The target is ribose-5-phosphate isomerase B.

Target sequence: MKLIIGSDHGAVDLKEEVKRVLKEEFAEVEVEDVGTFGTESVDYPDVAEKVCTPVANGEADRGIVLCGTGIGISIAANKIKGIRAALCHETYTAKMSREHNNANVLAMGGRTTGFEIADEIVRTWMKTEFAGGRHERRVNKIMALEAK

Starting minibinder sequence: RVDKRSPAFRAMREELKALYLEYKAKGAYDYSEDMDNLLNELRREAIRIGEKYGLERYVRRQGVTDIPHIVYGPLQ

Predicted starting complex, target first:
Amino acid sequence: MKLIIGSDHGAVDLKEEVKRVLKEEFAEVEVEDVGTFGTESVDYPDVAEKVCTPVANGEADRGIVLCGTGIGISIAANKIKGIRAALCHETYTAKMSREHNNANVLAMGGRTTGFEIADEIVRTWMKTEFAGGRHERRVNKIMALEAK
Amino acid sequence: RVDKRSPAFRAMREELKALYLEYKAKGAYDYSEDMDNLLNELRREAIRIGEKYGLERYVRRQGVTDIPHIVYGPLQ
């Protein structure tokens, strides 16, 4: 599995915590970090594009996008065709985003999410499989909205 | 699962309050160009204070936006 991760500056510490969990507990996952890396301000829609374009093109399997609250970057991610980004706040939304919604991108807020909570979100999100069945029909309806 | 009335928690809370007030005065909770840098520093320092009192996991469960609620909220 290949995963792309990125953040604006407000979430760089959360991004590093998430990368630590992925390295320590999901070592088989190839993780590409597209930034930001320093103290420089970046626009979160540009980060969303860097993460989401490879996922949408099938060059990566999943993405993780992080900003201050996660809200703006989740909105931006969902403007990219093929992306189902889910802003998750705890393990229940992380589980449902995968099991029912087949989310290919996880979003979180770096100011609003504690590191221990983010660790549990990432663990749940990485381990939860899409259930298929009746959920696939609804996901197909979500994707059909993009063709309008 | 944390005893918020313990001497350790109360001492940690006083240090977190001092930290919060320092960073608030610098503009960490204002809409400013430096907000992200200041909030990142505040989170790192808050975690170090938590470690000092054996309460690191409690502090690490909090977002930086939760710190005012910790320092001014009720002790249950």
């Amino acid at each position: 599995m290949k995963l792309i991760i990125g953040s604006d500056h407000g979430a760089v510490d959360l991004k590093e915590e998430v990368k630590r969990v992925l390295k320590e507990e999901f070592a088989e996952v190839e993780v590409e970090d597209v930034g930001t890396f320093g103290t420089e301000s970046v626009d979160y829609p540009d980060v969303a594009e860097k993460v989401c374009t490879p996922v949408a093109n099938g060059e990566a399997d999943r993405g993780i996008v992080l900003c201050g609250t996660g809200i703006g970057i989740s909105i931006a991610a969902n403007k990219i065709k093929g992306i189902r980004a889910a802003l998750c706040h705890e393990t229940y939304t992380a589980k449902m985003s995968r099991e029912h919604n087949n989310a290919n991108v996880l979003a979180m807020g770096g100011r609003t999410t504690g590191f221990e909570i983010a660790d549990e979100i990432v663990r749940t999100w990485m381990k939860t499989e899409f259930a298929g069945g009746r959920h696939e029909r609804r996901v197909n309806k979500i994707m059909a909205l993009e063709a309008k | 699962r944390v005893d918020k009335r313990s001497p350790a928690f109360r001492a940690m809370r006083e240090e977190l309050k001092a930290l919060y007030l320092e960073y608030k005065a610098k503009g960490a909770y204002d809409y400013s160009e430096d907000m992200d840098n200041l909030l990142n520093e505040l989170r790192r320092e808050a975690i170090r204070i938590g470690e000092k009192y054996g309460l690191e996991r409690y502090v690490r469960r909090q977002g930086v936006t939760d710190i005012p609620h910790i320092v001014y909220g009720p002790l249950q």

All structures and binding effects described here were computed, not measured.

## Variant 1: positions 40 and 57

Changing the binder's asparagine 40 to arginine and arginine 57 to asparagine was predicted to be very damaging relative to the starting design, the initial reference. Asn40 had hydrogen-bonded to the backbone of target His9, and Arg57 had formed a salt bridge with target Glu116. The variant could not be placed reliably on the target, so crowding at position 40 and a lost charge pair are only possible explanations.

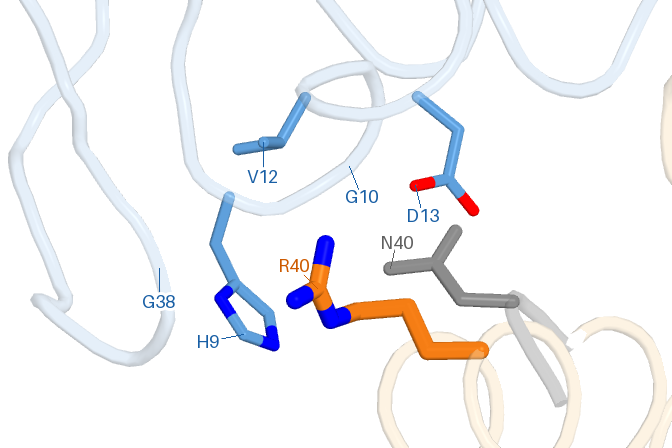
Asparagine 40 to arginine near target His9 and Asp13, with the old side chain gray, the new one orange and target residues blue. These views use one predicted model apiece and draw its polar contacts as dashes; only those that persist from model to model count as bonds in the text.

## Variant 2: positions 35 and 40

With methionine 35 to arginine and asparagine 40 to leucine, predicted binding was much weaker. No dependable model of the complex emerged. Leucine's side chain cannot hydrogen-bond to target His9, and since Met35 had grazed target Arg111, an arginine there may have brought like charges together.

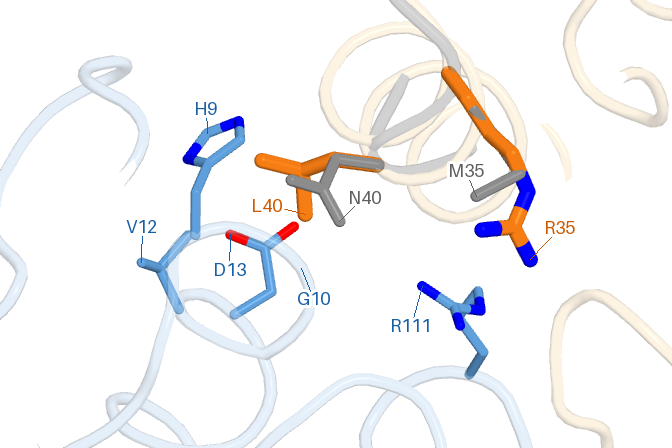
Methionine 35 to arginine and asparagine 40 to leucine, overlaid on the reference pose near target His9, Asp13 and Arg111.

## Variant 3: positions 44 and 62

The variant carrying arginine 44 to lysine and glutamine 62 to tyrosine was predicted to bind far worse. Arg44 had paired with target Asp13, while the loop residue Gln62 only brushed target Gly114. Lysine keeps the charge but lacks arginine's reach and broad hydrogen-bonding tip. With the variant's placement uncertain, however, the bulky tyrosine could equally have been responsible.

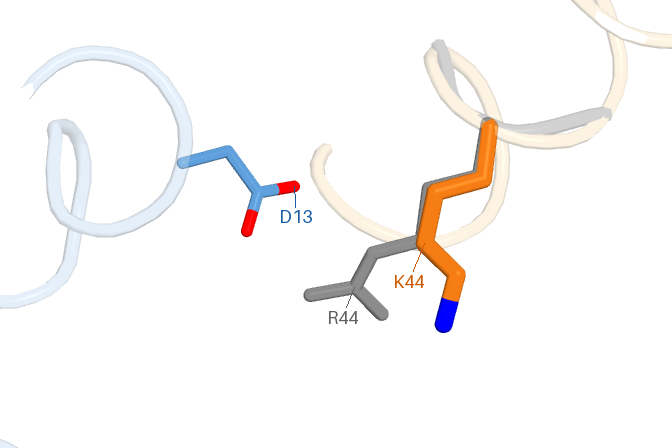
Arginine 44 to lysine, overlaid on the reference pose beside target Asp13.

## Variant 4: positions 47 and 60

The predicted effect of isoleucine 47 to glutamate with arginine 60 to phenylalanine was strongly negative. Ile47 had rested against target Phe115. Arg60 had touched the same residue, formed salt bridges with target Glu17 and Glu116, and hydrogen-bonded backbone to backbone with target Phe115 and Glu116. No convincing binding mode remained, plausibly because a nonpolar contact had become charged and a charged one nonpolar.

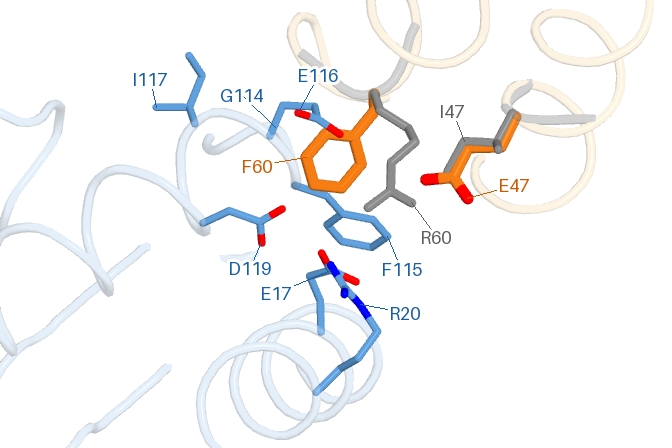
Arginine 60 to phenylalanine and isoleucine 47 to glutamate, overlaid on the reference pose near target Glu17, Phe115 and Glu116.

## Variant 5: positions 37 and 39

Asparagine 37 to aspartate, combined with leucine 39 to tyrosine, was predicted to be highly damaging. Asn37 had hydrogen-bonded to target His9, and Leu39 had lain along target Arg111. The replacements added a negative charge and a large ring, but the complex was too uncertain to show which mattered.

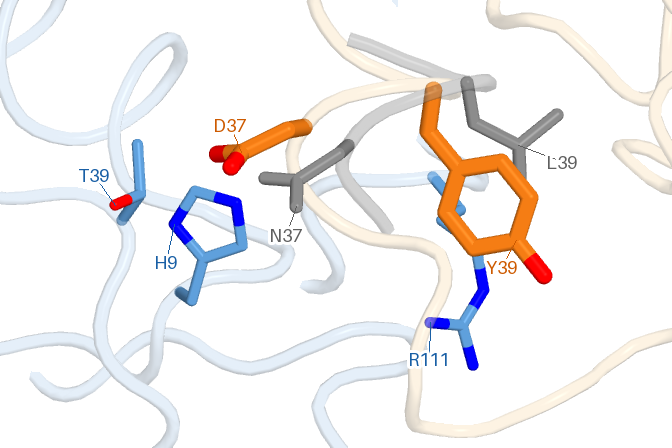
Leucine 39 to tyrosine and asparagine 37 to aspartate, overlaid on the reference pose near target His9, Thr39 and Arg111.

## Variant 6: positions 40 and 65

Predicted binding was far weaker after changing asparagine 40 to serine and threonine 65 to isoleucine. Asn40 had hydrogen-bonded to the backbone of target His9, and Thr65 to that of target Arg111. Serine may have been too short to reach, and isoleucine has no hydroxyl, although no trustworthy pose was available to check either idea.

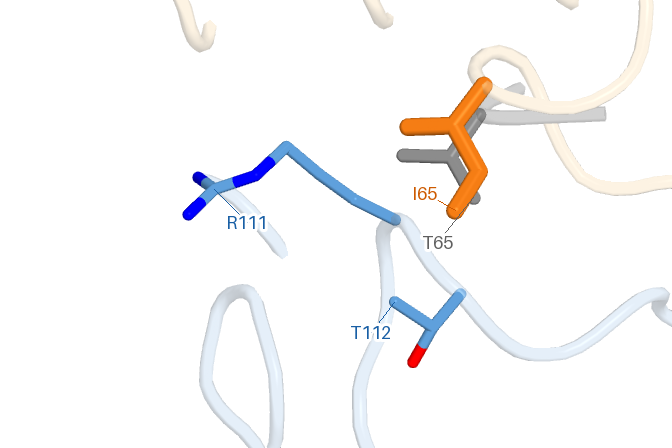
Threonine 65 to isoleucine, overlaid on the reference pose beside target Arg111 and Thr112.

## Variant 7: positions 37 and 61

Asparagine 37 to glutamate and arginine 61 to lysine together had a large negative predicted effect. Asn37 had contacted target His9, and Arg61 had leaned on target Glu116; the new contacts could not be established. As in variant 5, an acidic residue at position 37 accompanied a loss, but neither variant tested it alone.

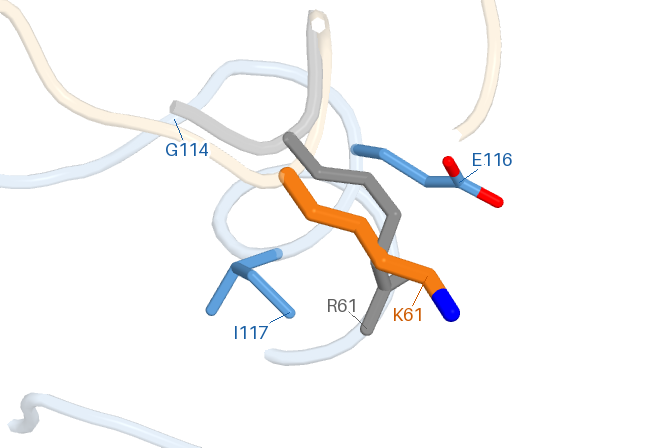
Arginine 61 to lysine near target Gly114, Glu116 and Ile117.

## Variant 8: positions 63 and 65

The variant carrying glycine 63 to arginine and threonine 65 to isoleucine was predicted to bind more tightly. Gly63 had only skimmed the target loop from Arg111 to Gly114, whereas Arg63 settled against target Thr112. Ile65 stayed against target Arg111, although the hydrogen bonds to that residue from binder positions 64 and 65 disappeared. Elsewhere, binder Met35 closed on target Arg111, Asn37 gained a hydrogen bond to the backbone of target Thr39, and Asp36 lost contact with target His9.

The added contacts may have outweighed the lost ones. Ile65 was evidently acceptable here, which casts suspicion on Ser40 in variant 6. Both replacements were carried into the new reference.

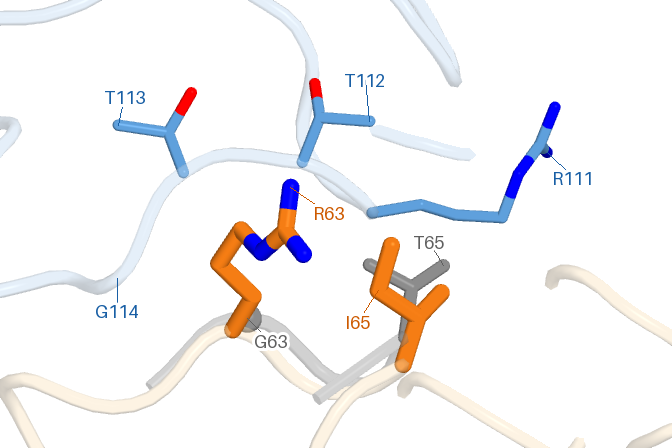
Glycine 63 to arginine and threonine 65 to isoleucine beside target Arg111, Thr112, Thr113 and Gly114.

## Variant 9: positions 40 and 47

With asparagine 40 to glutamine and isoleucine 47 to phenylalanine, predicted binding was stronger. Gln40 kept the hydrogen bond to the backbone of target His9, added others to the backbone of target Val12 and Asp13, and touched target Gly10. Its extra methylene probably let the amide reach further into this site. Phe47 preserved the contact with target Phe115, now between aromatic residues, while binder Arg60 no longer packed there. Neither replacement could be credited alone, and this variant became the reference.

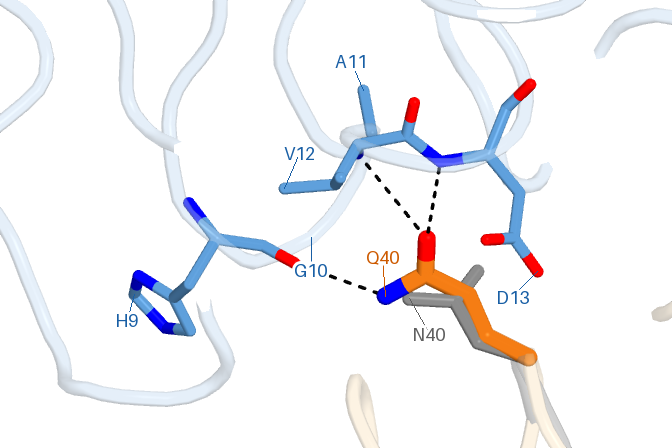
Asparagine 40 to glutamine beside target His9, Gly10, Val12 and Asp13.

## Variant 10: positions 43 and 64

Changing arginine 43 to phenylalanine and valine 64 to tyrosine was predicted to be severely damaging. Arg43 had hydrogen-bonded to the backbone of target Gly110 and lain against target Phe115, while Val64 touched target Arg111. The variant had no well-defined placement. Phenylalanine cannot supply that hydrogen bond, and tyrosine may have been too large for valine's space.

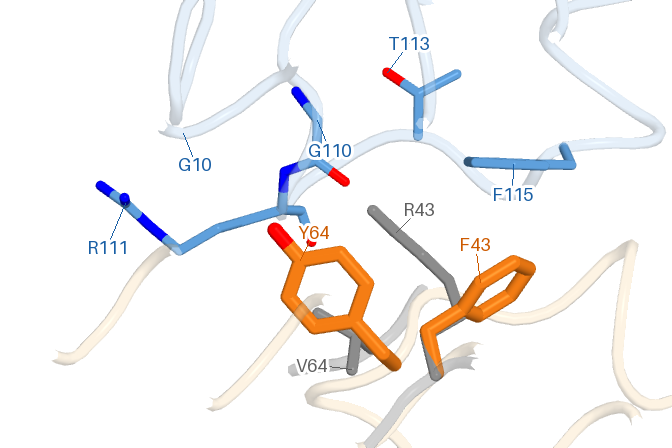
Arginine 43 to phenylalanine and valine 64 to tyrosine, overlaid on the reference pose near target Gly110, Arg111 and Phe115.

## Variant 11: positions 37 and 57

Asparagine 37 to serine and arginine 57 to histidine gave a variant predicted to bind much more weakly. Ser37 still touched target Thr39 but lost the hydrogen bond to its backbone. His57 hydrogen-bonded to target Glu116 in place of the salt bridge, consistent with a shorter, mostly neutral side chain. Binder Met35 also parted from target Arg111, and Arg60 lost a salt bridge that the reference made with target Asp119. Keeping the same neighbours apparently did not make up for altered polar interactions.

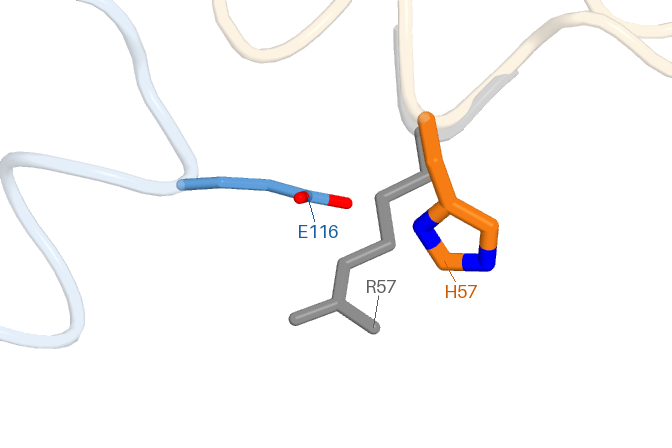
Arginine 57 to histidine beside target Glu116.

## Variant 12: positions 36 and 47

The predicted effect of aspartate 36 to asparagine with phenylalanine 47 to leucine was strongly negative. Asp36 had touched target Gly10 and formed a salt bridge with target Arg111, which neutral asparagine cannot do despite its similar shape. Leucine would also offer target Phe115 less surface. Both explanations are inferences, as no reliable complex was obtained.

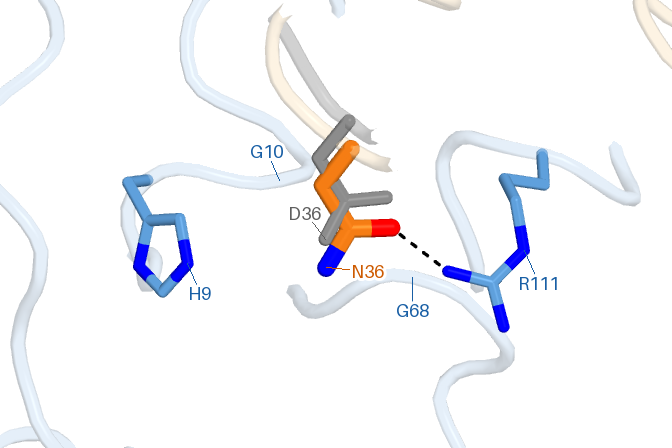
Aspartate 36 to asparagine near target His9, Gly10 and Arg111.

## Variant 13: positions 35 and 40

After changing methionine 35 to glutamate and glutamine 40 to asparagine, the design was predicted to bind worse. Glu35 did not keep methionine's contact with target Arg111, despite their opposite charges. Asn40 hydrogen-bonded to the backbone of target His9 but no longer to Val12 or Asp13, probably for lack of reach. Binder Asp36 gained a hydrogen bond to target His9, while Arg60 lost its salt bridge with target Asp119.

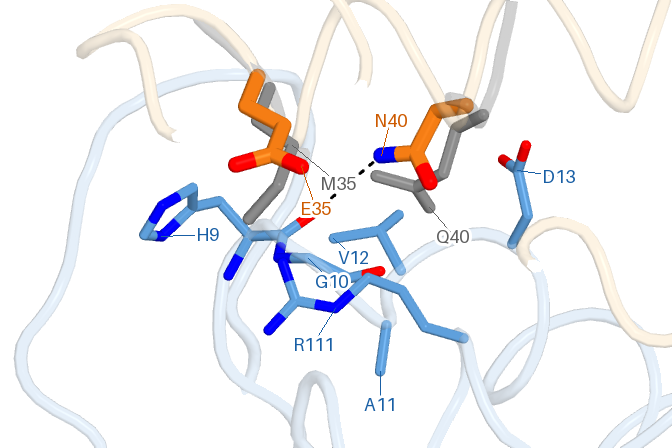
Glutamine 40 to asparagine and methionine 35 to glutamate near target His9, Val12, Asp13 and Arg111.

## Variant 14: positions 62 and 69

Glutamine 62 to methionine, combined with histidine 69 to leucine, was predicted to be advantageous. Met62, like the glutamine before it, only grazed target Gly114, and neither residue at position 69 made lasting contact with the target. The contacts therefore do not explain the gain. Both replacements were kept in the new reference.

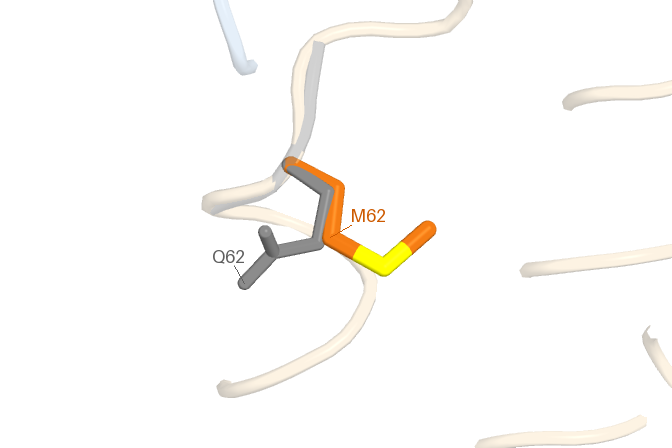
Glutamine 62 to methionine, with no target residue close enough to be drawn.

## Variant 15: positions 43 and 62

With arginine 43 to methionine and methionine 62 to glutamine, predicted binding was far weaker. Met43 lost both the hydrogen bond to target Gly110 and the contact with target Phe115. Binder Leu39 and Ile65 also came away from target Arg111, although Arg44 gained packing against target Asp13. Position 62 remained marginal, so the contacts point toward position 43, but the return to glutamine may also have undone some of variant 14's gain.

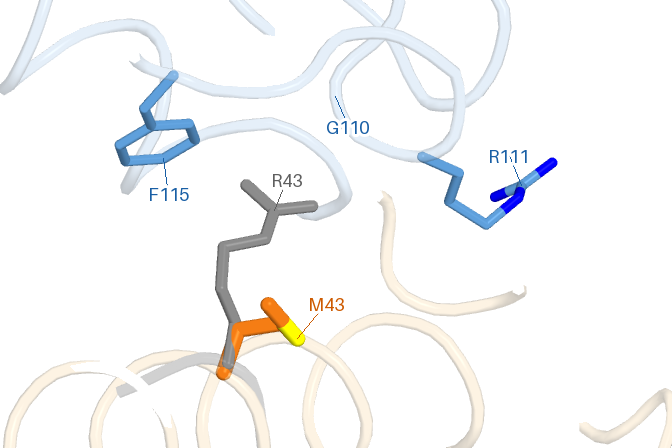
Arginine 43 to methionine near target Gly110, Arg111 and Phe115.

## Variant 16: positions 43 and 63

The variant carrying arginine 43 to proline and arginine 63 to methionine was predicted to bind much worse. Arg43 had engaged target Gly110 and Phe115, and Arg63 had lain across target Thr112 and Thr113. No credible pose was found. Proline lacks arginine's hydrogen-bond donors and may also have distorted the binder's second helix, which carried much of the interface.

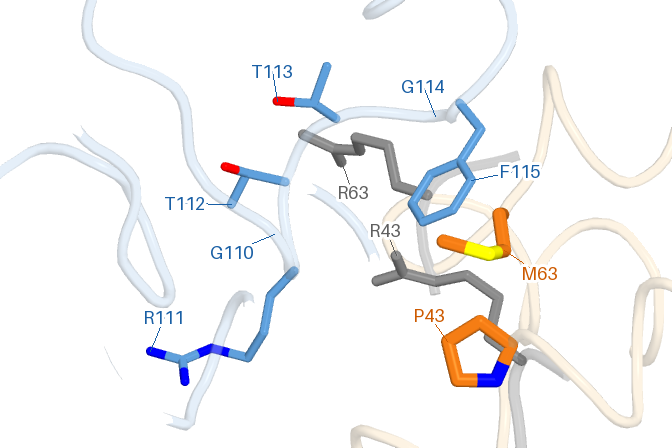
Arginine 63 to methionine and arginine 43 to proline, overlaid on the reference pose near target Gly110, Thr112, Thr113 and Phe115.

## Variant 17: positions 47 and 57

Changing phenylalanine 47 to aspartate and arginine 57 to glutamine was predicted to be very damaging. The new arrangement was unresolved, but in the reference pose aspartate would put a charge against nonpolar target Phe115, and glutamine could not form the salt bridge with target Glu116. Variants 4 and 1 had suggested the same mismatches.

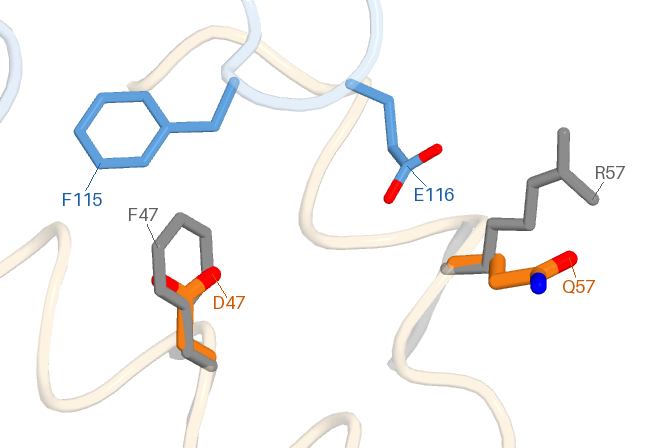
Arginine 57 to glutamine and phenylalanine 47 to aspartate, overlaid on the reference pose near target Phe115 and Glu116.

## Variant 18: positions 40 and 63

Glutamine 40 to asparagine and arginine 63 to proline together had a negative predicted effect. Pro63 kept the contacts with target Thr112 and Thr113, but Asn40 again lacked the hydrogen bonds to target Val12 and Asp13. Binder Arg43 gained a salt bridge with target Asp13, and Ile65 gained a backbone hydrogen bond with target Arg111 and contact with target Thr112. The shortened amide, shared with variant 13, is a likely cause of the decline, though it was never tested alone.

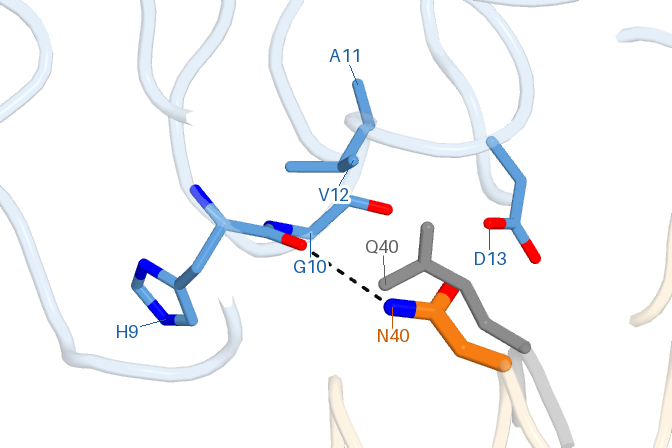
Glutamine 40 to asparagine beside target His9, Val12 and Asp13.

## What the predictions favor

The best design overall was variant 14, which had a confidently modelled interface and was predicted to bind far better than the starting design. It carried the new residues Gln40, Phe47, Met62, Arg63, Ile65 and Leu69.

Final sequence: RVDKRSPAFRAMREELKALYLEYKAKGAYDYSEDMDNLLQELRREAFRIGEKYGLERYVRRMRVIDIPLIVYGPLQ

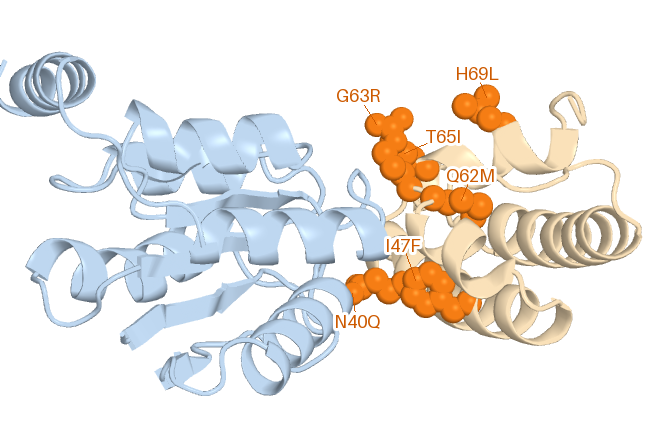
The final complex, with the target pale blue, the binder pale orange and the side chains that differ from the start as orange spheres.

Because replacements came in pairs, the preferences of single positions are inferred. On the binder's second helix, the predictions favored glutamine at 40, an amide long enough to hydrogen-bond with the backbone of target His9, Val12 and Asp13. They also favored arginine at 43 for target Gly110 and Phe115, and a large nonpolar residue at 47, phenylalanine in the best design, against target Phe115.

Around these, they favored complementary charges: binder Asp36 with target Arg111, Arg44 with target Asp13, Arg57 with target Glu116, and Arg60 with target Glu17, Glu116 and Asp119. Nonpolar binder residues at 35, 39, 64 and 65 surrounded target Arg111, while Asn37 hydrogen-bonded to target Thr39 and Arg63 covered target Thr112 and Thr113.

The predictions argued against acidic residues at binder positions 37 and 47, short, nonpolar or positively charged residues at 40, and tyrosine at 39 or 64. They also disfavored giving up Asp36 or the arginines at 43, 44, 57, 60 and 61: every variant that did so, even with a similar side chain, was predicted to bind far more weakly.